Editing a nanobody against a bacterial toxin-antitoxin system protein

The target is a protein from a bacterial toxin-antitoxin system, possibly a single domain of it, with this sequence: MQKDFDKWNNLKKIIHNNEKNIFFHEREIWVCSIGLNVGYEQDGKNDEFIRPVIILSKFNNNIFCGVPLTSKEKNFPFYFSFKFKDGISTAIVSQLKTFDKRRLVRKLGMIAEPDFIKLKNRIKEIVNL

The starting design is a nanobody (VHH) of 117 residues: QVQLVESGGGLVQAGGSLRLSCAASGITVSTYSMAWYRQDPGKQRALVARITTDGSITYDDSVKGRFTISRDNAKNTVHLQMNSLKPEDTAVYYCNAFDARLFRRYWGQGTQVTVSS

The two are predicted to dock like this:
């Protein structure tokens, strides 16, 4: 499986060294630099290796747990669809991951609170909590 | 706001043809990934045909050689030409637009296609 890990590694070094003075909150949806990862783990798209993520949990001012959105439209067991602005977006809850705020590029909006509660309940079920 | 309105469905005998149309407003069809999906009762929507922003086209194996997706940028519409129809093609057909920047989809209300044997 061919991935341009060297291109990502170059960008990763830039991201690591770029201190950000930004604030983020639970329920926000951000464009996030996910990078390239191993095997079936979620990758970012385009030359910036980016993907929207939902901020699931803010651990501190630097670290959060995010749930990436997927471009796939089929309804798999680990997919969660929700209204986002005037359309439908889908999160892949099994790919939740801890990220540093340096990966955040720009805020896209917020998932509505009722859907966020449903998302959290789906995650509890998926991870057997 | 984005609207997708399908038309051209109906009842047709096996071996016949239909041409589905999807009129878009609030988006420009040339800058979105456009697709047709079908839904059988009690099943998930399944991809039938997709045309991406760069013009690449994908078909489900069951319709290759029989269906043709196309985009008319001047009329801001997407079409599905359905030839050599079979009873198995009976379903509700939906137009879909995908915004890759926001990972957001828009759906039409659907149009019924019924193929009688």
């Amino acid at each position: 499986m061919q991935k341009d890990f060297d291109k990502w590694n170059n960008l990763k070094k830039i991201i690591h060294n770029n201190e950000k003075n930004i604030f983020f909150h639970e329920r926000e949806i951000w464009v996030c630099s996910i990078g390239l990862n191993v095997g079936y783990e979620q990758d970012g798209k385009n030359d910036e290796f980016i993907r929207p993520v939902i901020i699931l949990s803010k651990f501190n001012n630097n670290i959060f747990c995010g749930v990436p959105l997927t471009s796939k439209e089929k309804n798999f067991p680990f997919y969660f669809s929700f209204k986002f602005k005037d359309g439908i977006s889908t999160a892949i809850v099994s790919q939740l991951k801890t990220f540093d705020k340096r990966r955040l590029v720009r805020k896209l909006g917020m998932i509505a609170e009722p859907d966020f509660i449903k998302l959290k309940n789906r995650i509890k079920e998926i991870v057997n909590l | 706001q984005v609207q997708l309105v399908e038309s051209g469905g109906g009842l047709v005998q096996a071996g016949g043809s239909l041409r589905l149309s999807c009129a878009a407003s609030g988006i420009t069809v040339s800058t979105y990934s456009m697709a047709w999906y079908r839904q059988d009762p009690g099943k998930q929507r399944a991809l039938v045909a997709r045309i991406t922003t760069d013009g690449s086209i994908t078909y489900d194996d069951s319709v290759k050689g029989r269906f043709t997706i196309s985009r008319d940028n001047a009329k801001n519409t997407v079409h599905l030409q359905m030839n050599s129809l079979k009873p198995e093609d009976t379903a509700v057909y939906y137009c879909n637009a995908f915004d890759a920047r926001l990972f957001r989809r828009y759906w039409g209300q659907g149009t019924q296609v019924t193929v009688s044997s």

The structures and binding effects described here are all estimates from a structure prediction model, not measurements. The model cannot settle how the starting design sits on the target, so none of its residues has a dependable partner. Each candidate is made from, and compared with, the best design so far, called the baseline. Residues are numbered sequentially along each chain, not by an antibody scheme, and edits are always to the nanobody.

1. F98H, F103I and R105T replace two phenylalanines and an arginine in CDR3, the loop that often dominates nanobody binding. None has a known contact. The candidate is disfavored by the calculation. Its placement is also uncertain, so no contact explains the result.

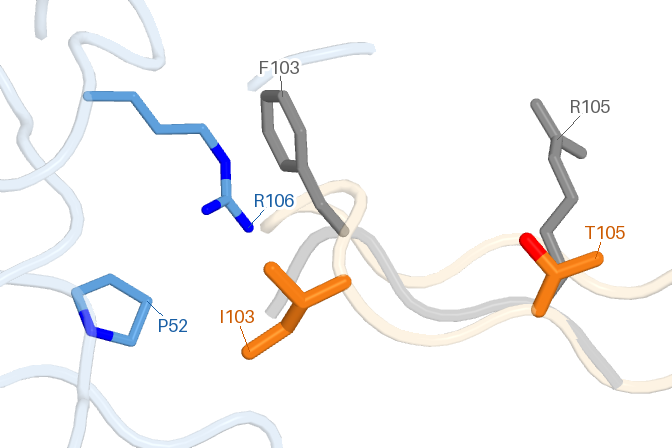
F103I and R105T near target P52 and R106, with the old binder overlaid on the new pose, old side chains gray, new ones orange and target residues blue. These views use one predicted model apiece and draw its polar contacts as dashes; only those that persist from model to model count as bonds in the text.

2. F103Y, R104K and R105Q add a hydroxyl to one CDR3 ring, exchange one positive side chain for another and neutralize the next, again with no established partners. The result is a predicted loss. The nanobody remains unplaced, and the edits cannot be judged separately.

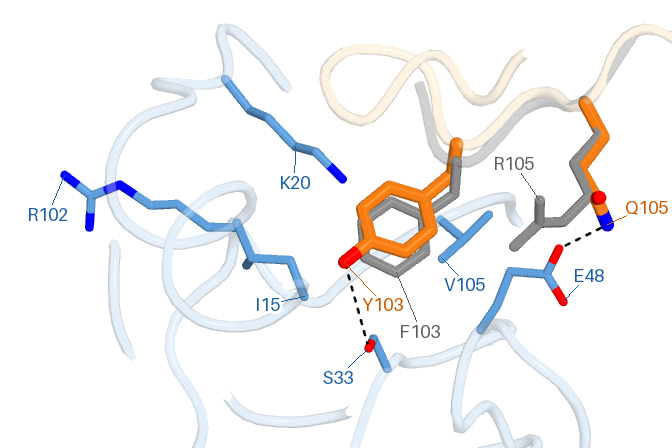
F103Y and R105Q with target I15, K20, S33, E48, R102 and V105, the old binder overlaid on the new pose.

3. F103W, R104W and Y106H put two bulky tryptophans and a histidine into the same unplaced loop. This candidate is inferior by the score, and the added ring surface brings no reliable docking.

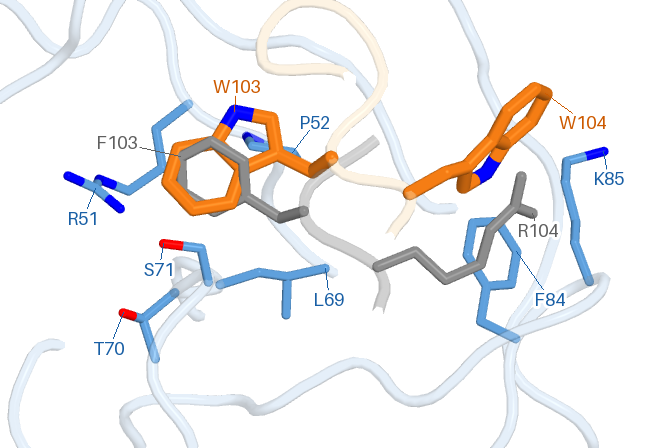
F103W and R104W with target R51, P52, L69, T70, S71, F84 and K85.

4. F103G, R105Q and Y106F strip a side chain, a charge and a hydroxyl from CDR3 positions with no defined contacts. Together they are predicted to weaken binding. With the pose still unresolved, the cause is unknown.

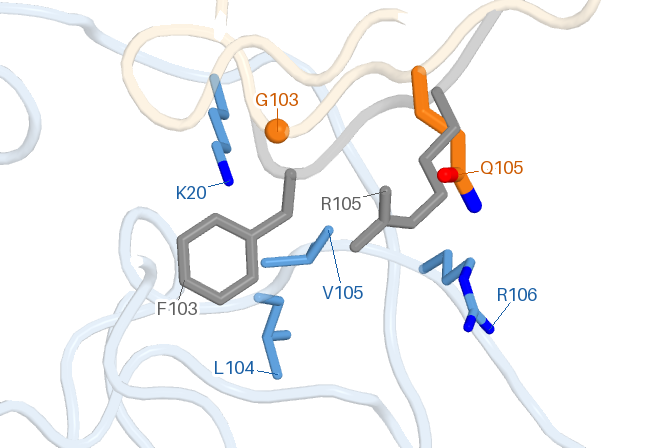
F103G and R105Q with target K20, L104, V105 and R106, the old binder overlaid on the new pose.

5. R50K shortens a positive side chain in CDR2, while L102M and F103V reshape two hydrophobic ones in CDR3. None has an identified partner. The set is predicted to be damaging, and again there is no trustworthy interface to interpret.

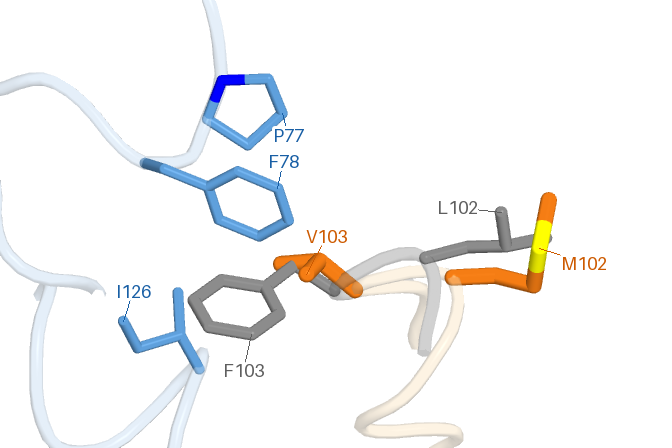
F103V and L102M with target P77, F78 and I126, the old binder overlaid on the new pose.

6. F98L, R104F and R105S move an aromatic ring along CDR3 and remove two positive charges, all at positions without clear contacts. The calculation disfavors the combination. It finds no convincing placement, and the starting design is still the baseline.

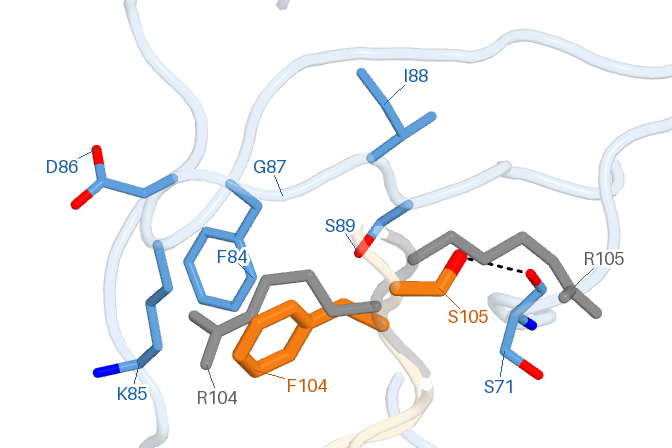
R104F and R105S with target S71, F84, K85, D86, G87, I88 and S89.

7. R101E, L102Y and F103Y reverse a charge and install two tyrosines at consecutive CDR3 positions that have no settled partners. The predicted gain is large, and this candidate becomes the baseline. A definite pose emerges, in which E101 forms a salt bridge with target R106 and Y102 rests against target F84 and L108. Y103 lies against target R51, P52, L69, T70 and S71, with a backbone hydrogen bond to S89. Complementary charge and broad ring contacts plausibly anchor the loop, though no single edit can take the credit. F103Y was also part of candidate 2, so it does not guarantee a pose.

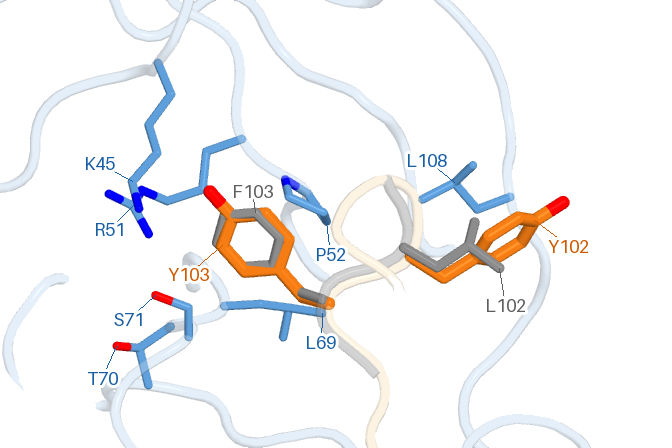
F103Y and L102Y with target K45, R51, P52, L69, T70, S71 and L108.

8. E101D shortens the acid paired with target R106, and Y103V removes the ring from the patch around target P52. Y106R replaces a tyrosine that hydrogen-bonds to target D86 and leans on D86 and G87. The candidate is far inferior by the score. The pose dissolves, perhaps because several anchors are disturbed at once.

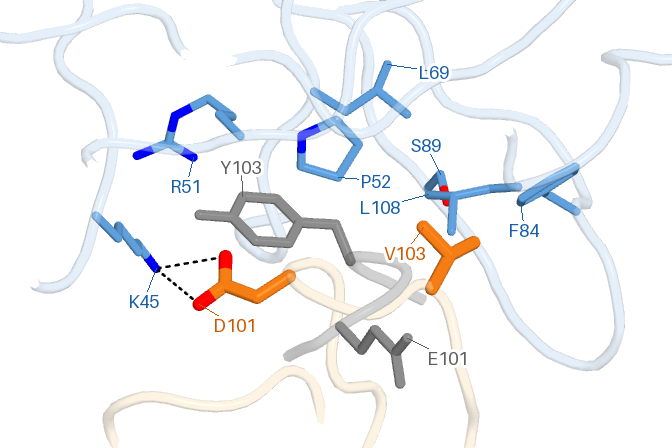
Y103V and E101D with target K45, R51, P52, L69, F84, S89 and L108.

9. F98T and R104Y replace a ring touching target S71 and an arginine lying against target F84 and G87, near the positive K85. R105S removes an arginine that forms a salt bridge with target E73 and hydrogen-bonds to the backbone of S71, while its main chain pairs with that of I88. The edits are predicted to weaken binding sharply. The model can no longer place the nanobody. Serine cannot reproduce arginine's reach or charge, making R105S a reasonable but unproven suspect.

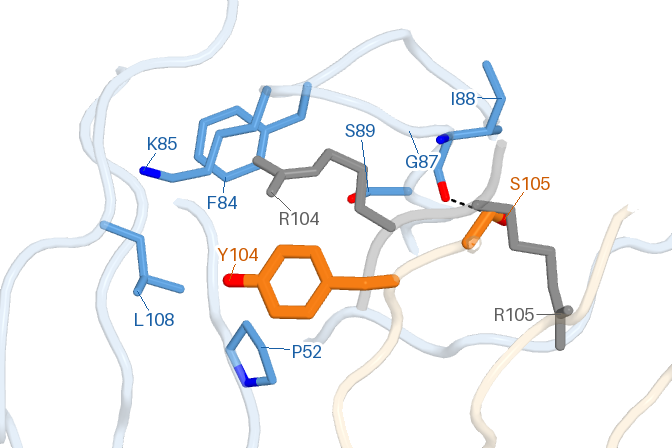
R104Y and R105S with target P52, F84, K85, G87, I88, S89 and L108.

10. R104Q alone neutralizes the arginine that touches target F84 and G87 and sits close to K85. The outcome is a predicted loss. Q104 hydrogen-bonds to the backbone of target G87 and contacts G87, I88 and S89, and binder Y102 now reaches K85. However, position 104 leaves F84, and binder Y106 loses its hydrogen bond to target D86. These losses may outweigh the relief from charge repulsion in this baseline, though the contacts do not settle it.

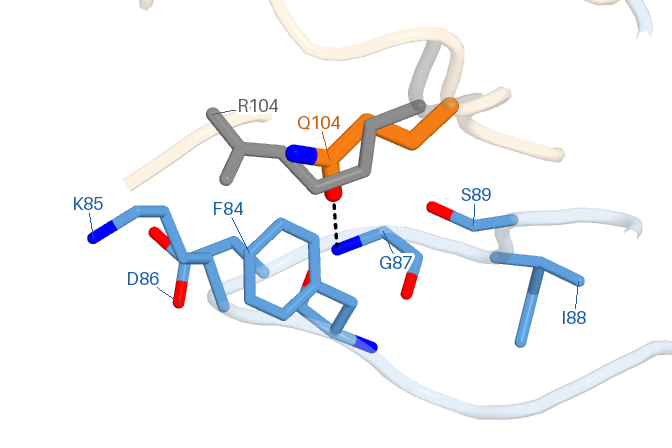
R104Q with target F84, K85, D86, G87, I88 and S89.

11. E101H replaces the partner of target R106, R104Y replaces the arginine beside target F84, and Y106F removes the hydroxyl from the ring bonded to target D86. The calculation disfavors this candidate. The pose survives, with Y104 against target K85 and G87 and F106 still against D86 and G87, but H101 only grazes P52, R106 and L108. Losing the salt bridge and the hydrogen bond probably contributes. The surviving pose also suggests that R104Y was not solely responsible for the collapse in candidate 9.

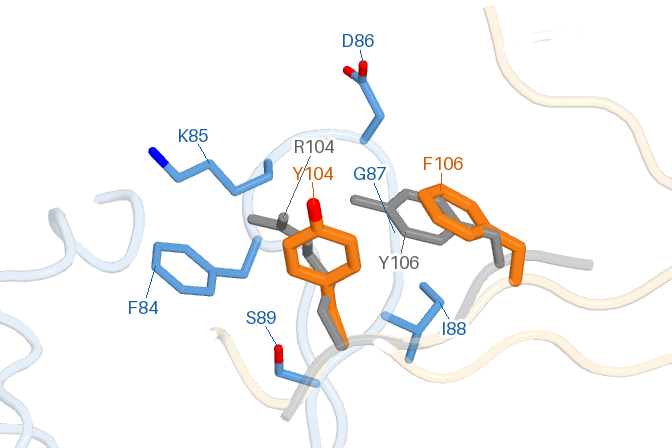
R104Y and Y106F with target F84, K85, D86, G87, I88 and S89.

12. R104S puts a small polar residue in place of the long arginine lying along target F84 and G87. It is predicted to be severely damaging. No dependable pose remains, which suggests that this baseline draws some support from a large side chain at 104.

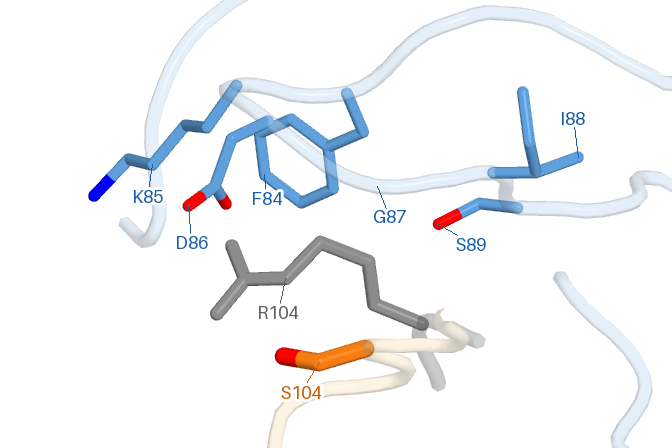
R104S with target F84, K85, D86, G87, I88 and S89, the variant overlaid on the earlier design's pose.

13. F98M replaces the ring at target S71, Y103W enlarges the ring beside target P52 and L69, and Y106R replaces the tyrosine at target D86 and G87. A large predicted loss follows, and the placement becomes uncertain. Tryptophan may be too bulky for its patch, but Y106R, shared with candidate 8, could equally be responsible.

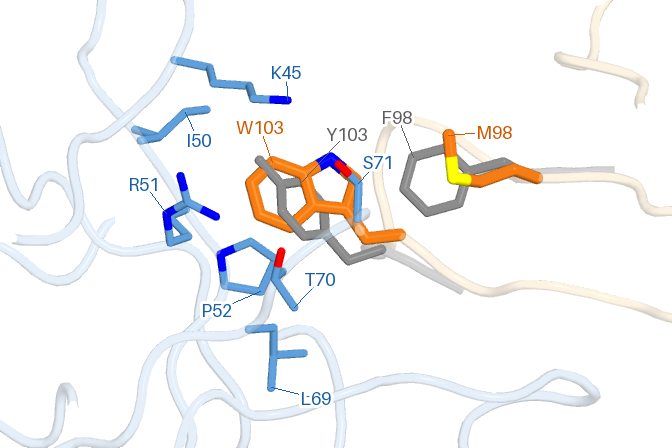
Y103W and F98M with target K45, I50, R51, P52, L69, T70 and S71.

14. R104G removes the side chain that meets target F84 and G87 altogether. The calculation strongly disfavors it. As with serine, the model loses the pose, and glycine's flexibility may loosen the loop further.

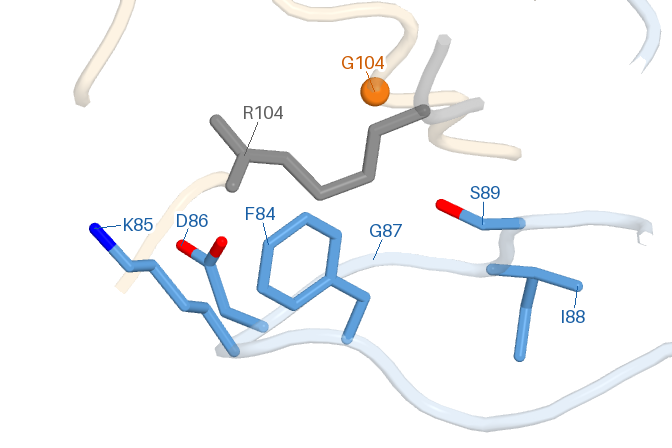
R104G with target F84, K85, D86, G87, I88 and S89, the variant overlaid on the earlier design's pose.

15. Y32N in CDR1, T52S in CDR2 and A100P in CDR3 change residues that make no consistent contact with the target. The trio is predicted to be advantageous and is carried into the new baseline. The new residues make no lasting contact either, so the interface does not explain the gain. Proline restricts the backbone and might steady the loop just ahead of E101, but its effect is not isolated.

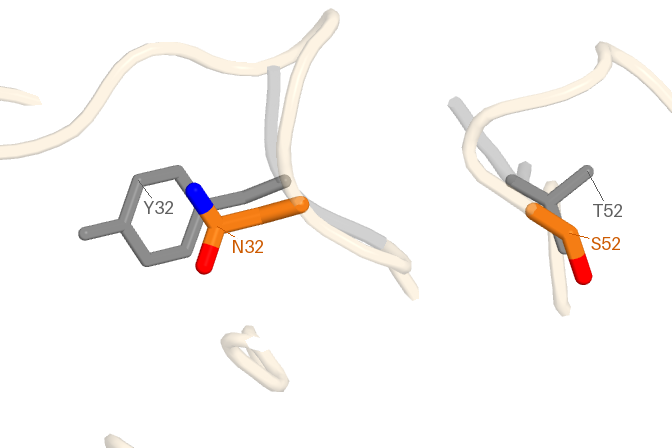
Y32N and T52S, with no target residue close enough to be drawn.

16. R104S is made again, on a baseline where the arginine lies against target F84 and K85, close to the latter's positive charge. The edit is predicted to strengthen binding, and the baseline takes it on. S104 only brushes target F84, K85, I88 and S89, while its neighbors adjust. Binder E101 gains contact with target L108, Y102 reaches K85, and Y106 trades its hydrogen bond with D86 for one to the K85 backbone. This same edit erased the pose in candidate 12, so the difference lies with the edits from candidate 15. Perhaps they steady the loop enough that it no longer needs arginine's support and can benefit from shedding the repulsion.

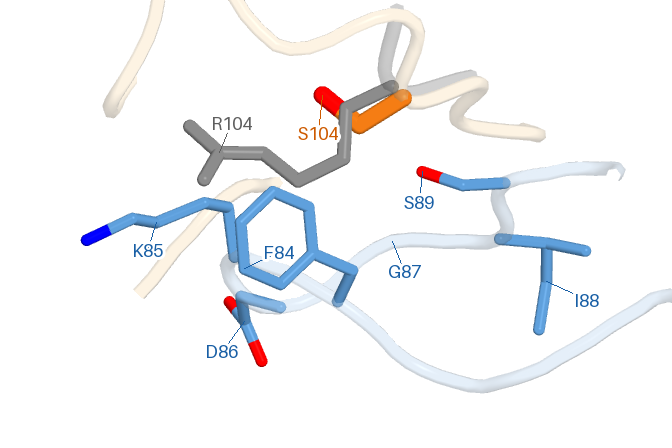
R104S with target F84, K85, D86, G87, I88 and S89.

17. R105D reverses the charge of the arginine that pairs with target E73 and hydrogen-bonds to the backbones of S71 and I88. The candidate is far inferior by the score. Its pose is lost, probably because aspartate would repel E73 and its side chain cannot donate a hydrogen bond to S71. This single edit supports the suspicion raised by candidate 9.

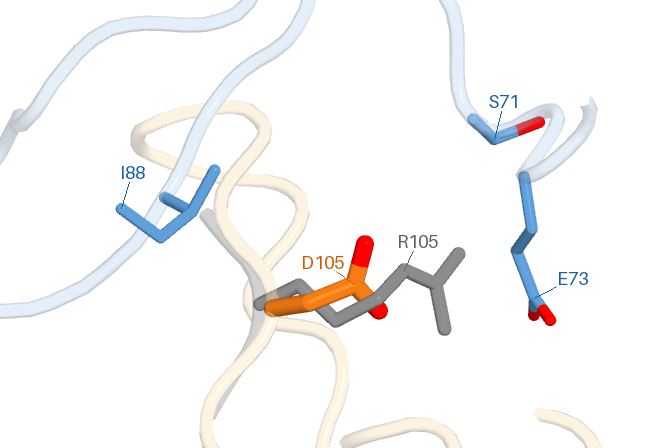
R105D with target S71, E73 and I88, the variant overlaid on the earlier design's pose.

18. Y103G deletes the ring that covers target R51, P52, L69 and T70, at a position with a backbone hydrogen bond to S89. The predicted loss is large, and the nanobody has no clear placement. Glycine retains the main-chain atoms, so the likely causes are the missing ring contacts and a more flexible loop.

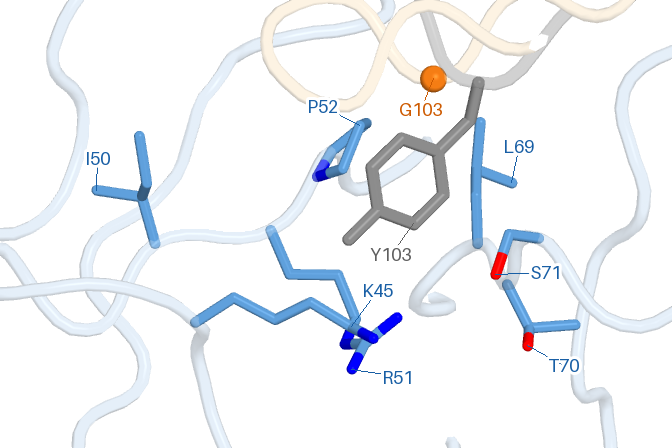
Y103G with target K45, I50, R51, P52, L69, T70 and S71, the variant overlaid on the earlier design's pose.

The best design overall is candidate 16, which carries Y32N, T52S, A100P, R101E, L102Y, F103Y and R104S. It is far superior to the start by the score and has a confidently modelled interface. Its sequence is: QVQLVESGGGLVQAGGSLRLSCAASGITVSTNSMAWYRQDPGKQRALVARISTDGSITYDDSVKGRFTISRDNAKNTVHLQMNSLKPEDTAVYYCNAFDPEYYSRYWGQGTQVTVSS

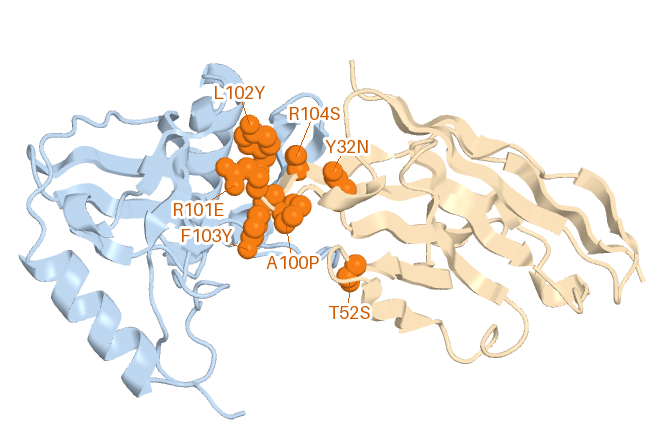
The whole final complex, with the target pale blue, the binder pale orange and side chains that differ from the start as orange spheres.

On this target, the predictions favor a CDR3 that lies along the strand containing I88 and S89 and meets a charged partner on either side. They favor glutamate at binder position 101 for target R106 and arginine at 105 for target E73, which binder R50 and Y37 also engage. Between them, they favor tyrosine at 102 against target F84, K85 and L108, and tyrosine at 103 over R51, P52, L69 and T70. Binder F98 adds contact with target S71, while Y106 and the framework residues Q1 and V2 hold the target's loop around D86.

Position 104 depends on context. Serine is favored once N32, S52 and P100 are present, but without them arginine beats glutamine, serine and glycine. The clearest things to avoid, by these predictions, are an acid at 105 and glycine at 103. Replacing F98, E101 or Y106 is also disfavored, though that evidence comes only from combined edits.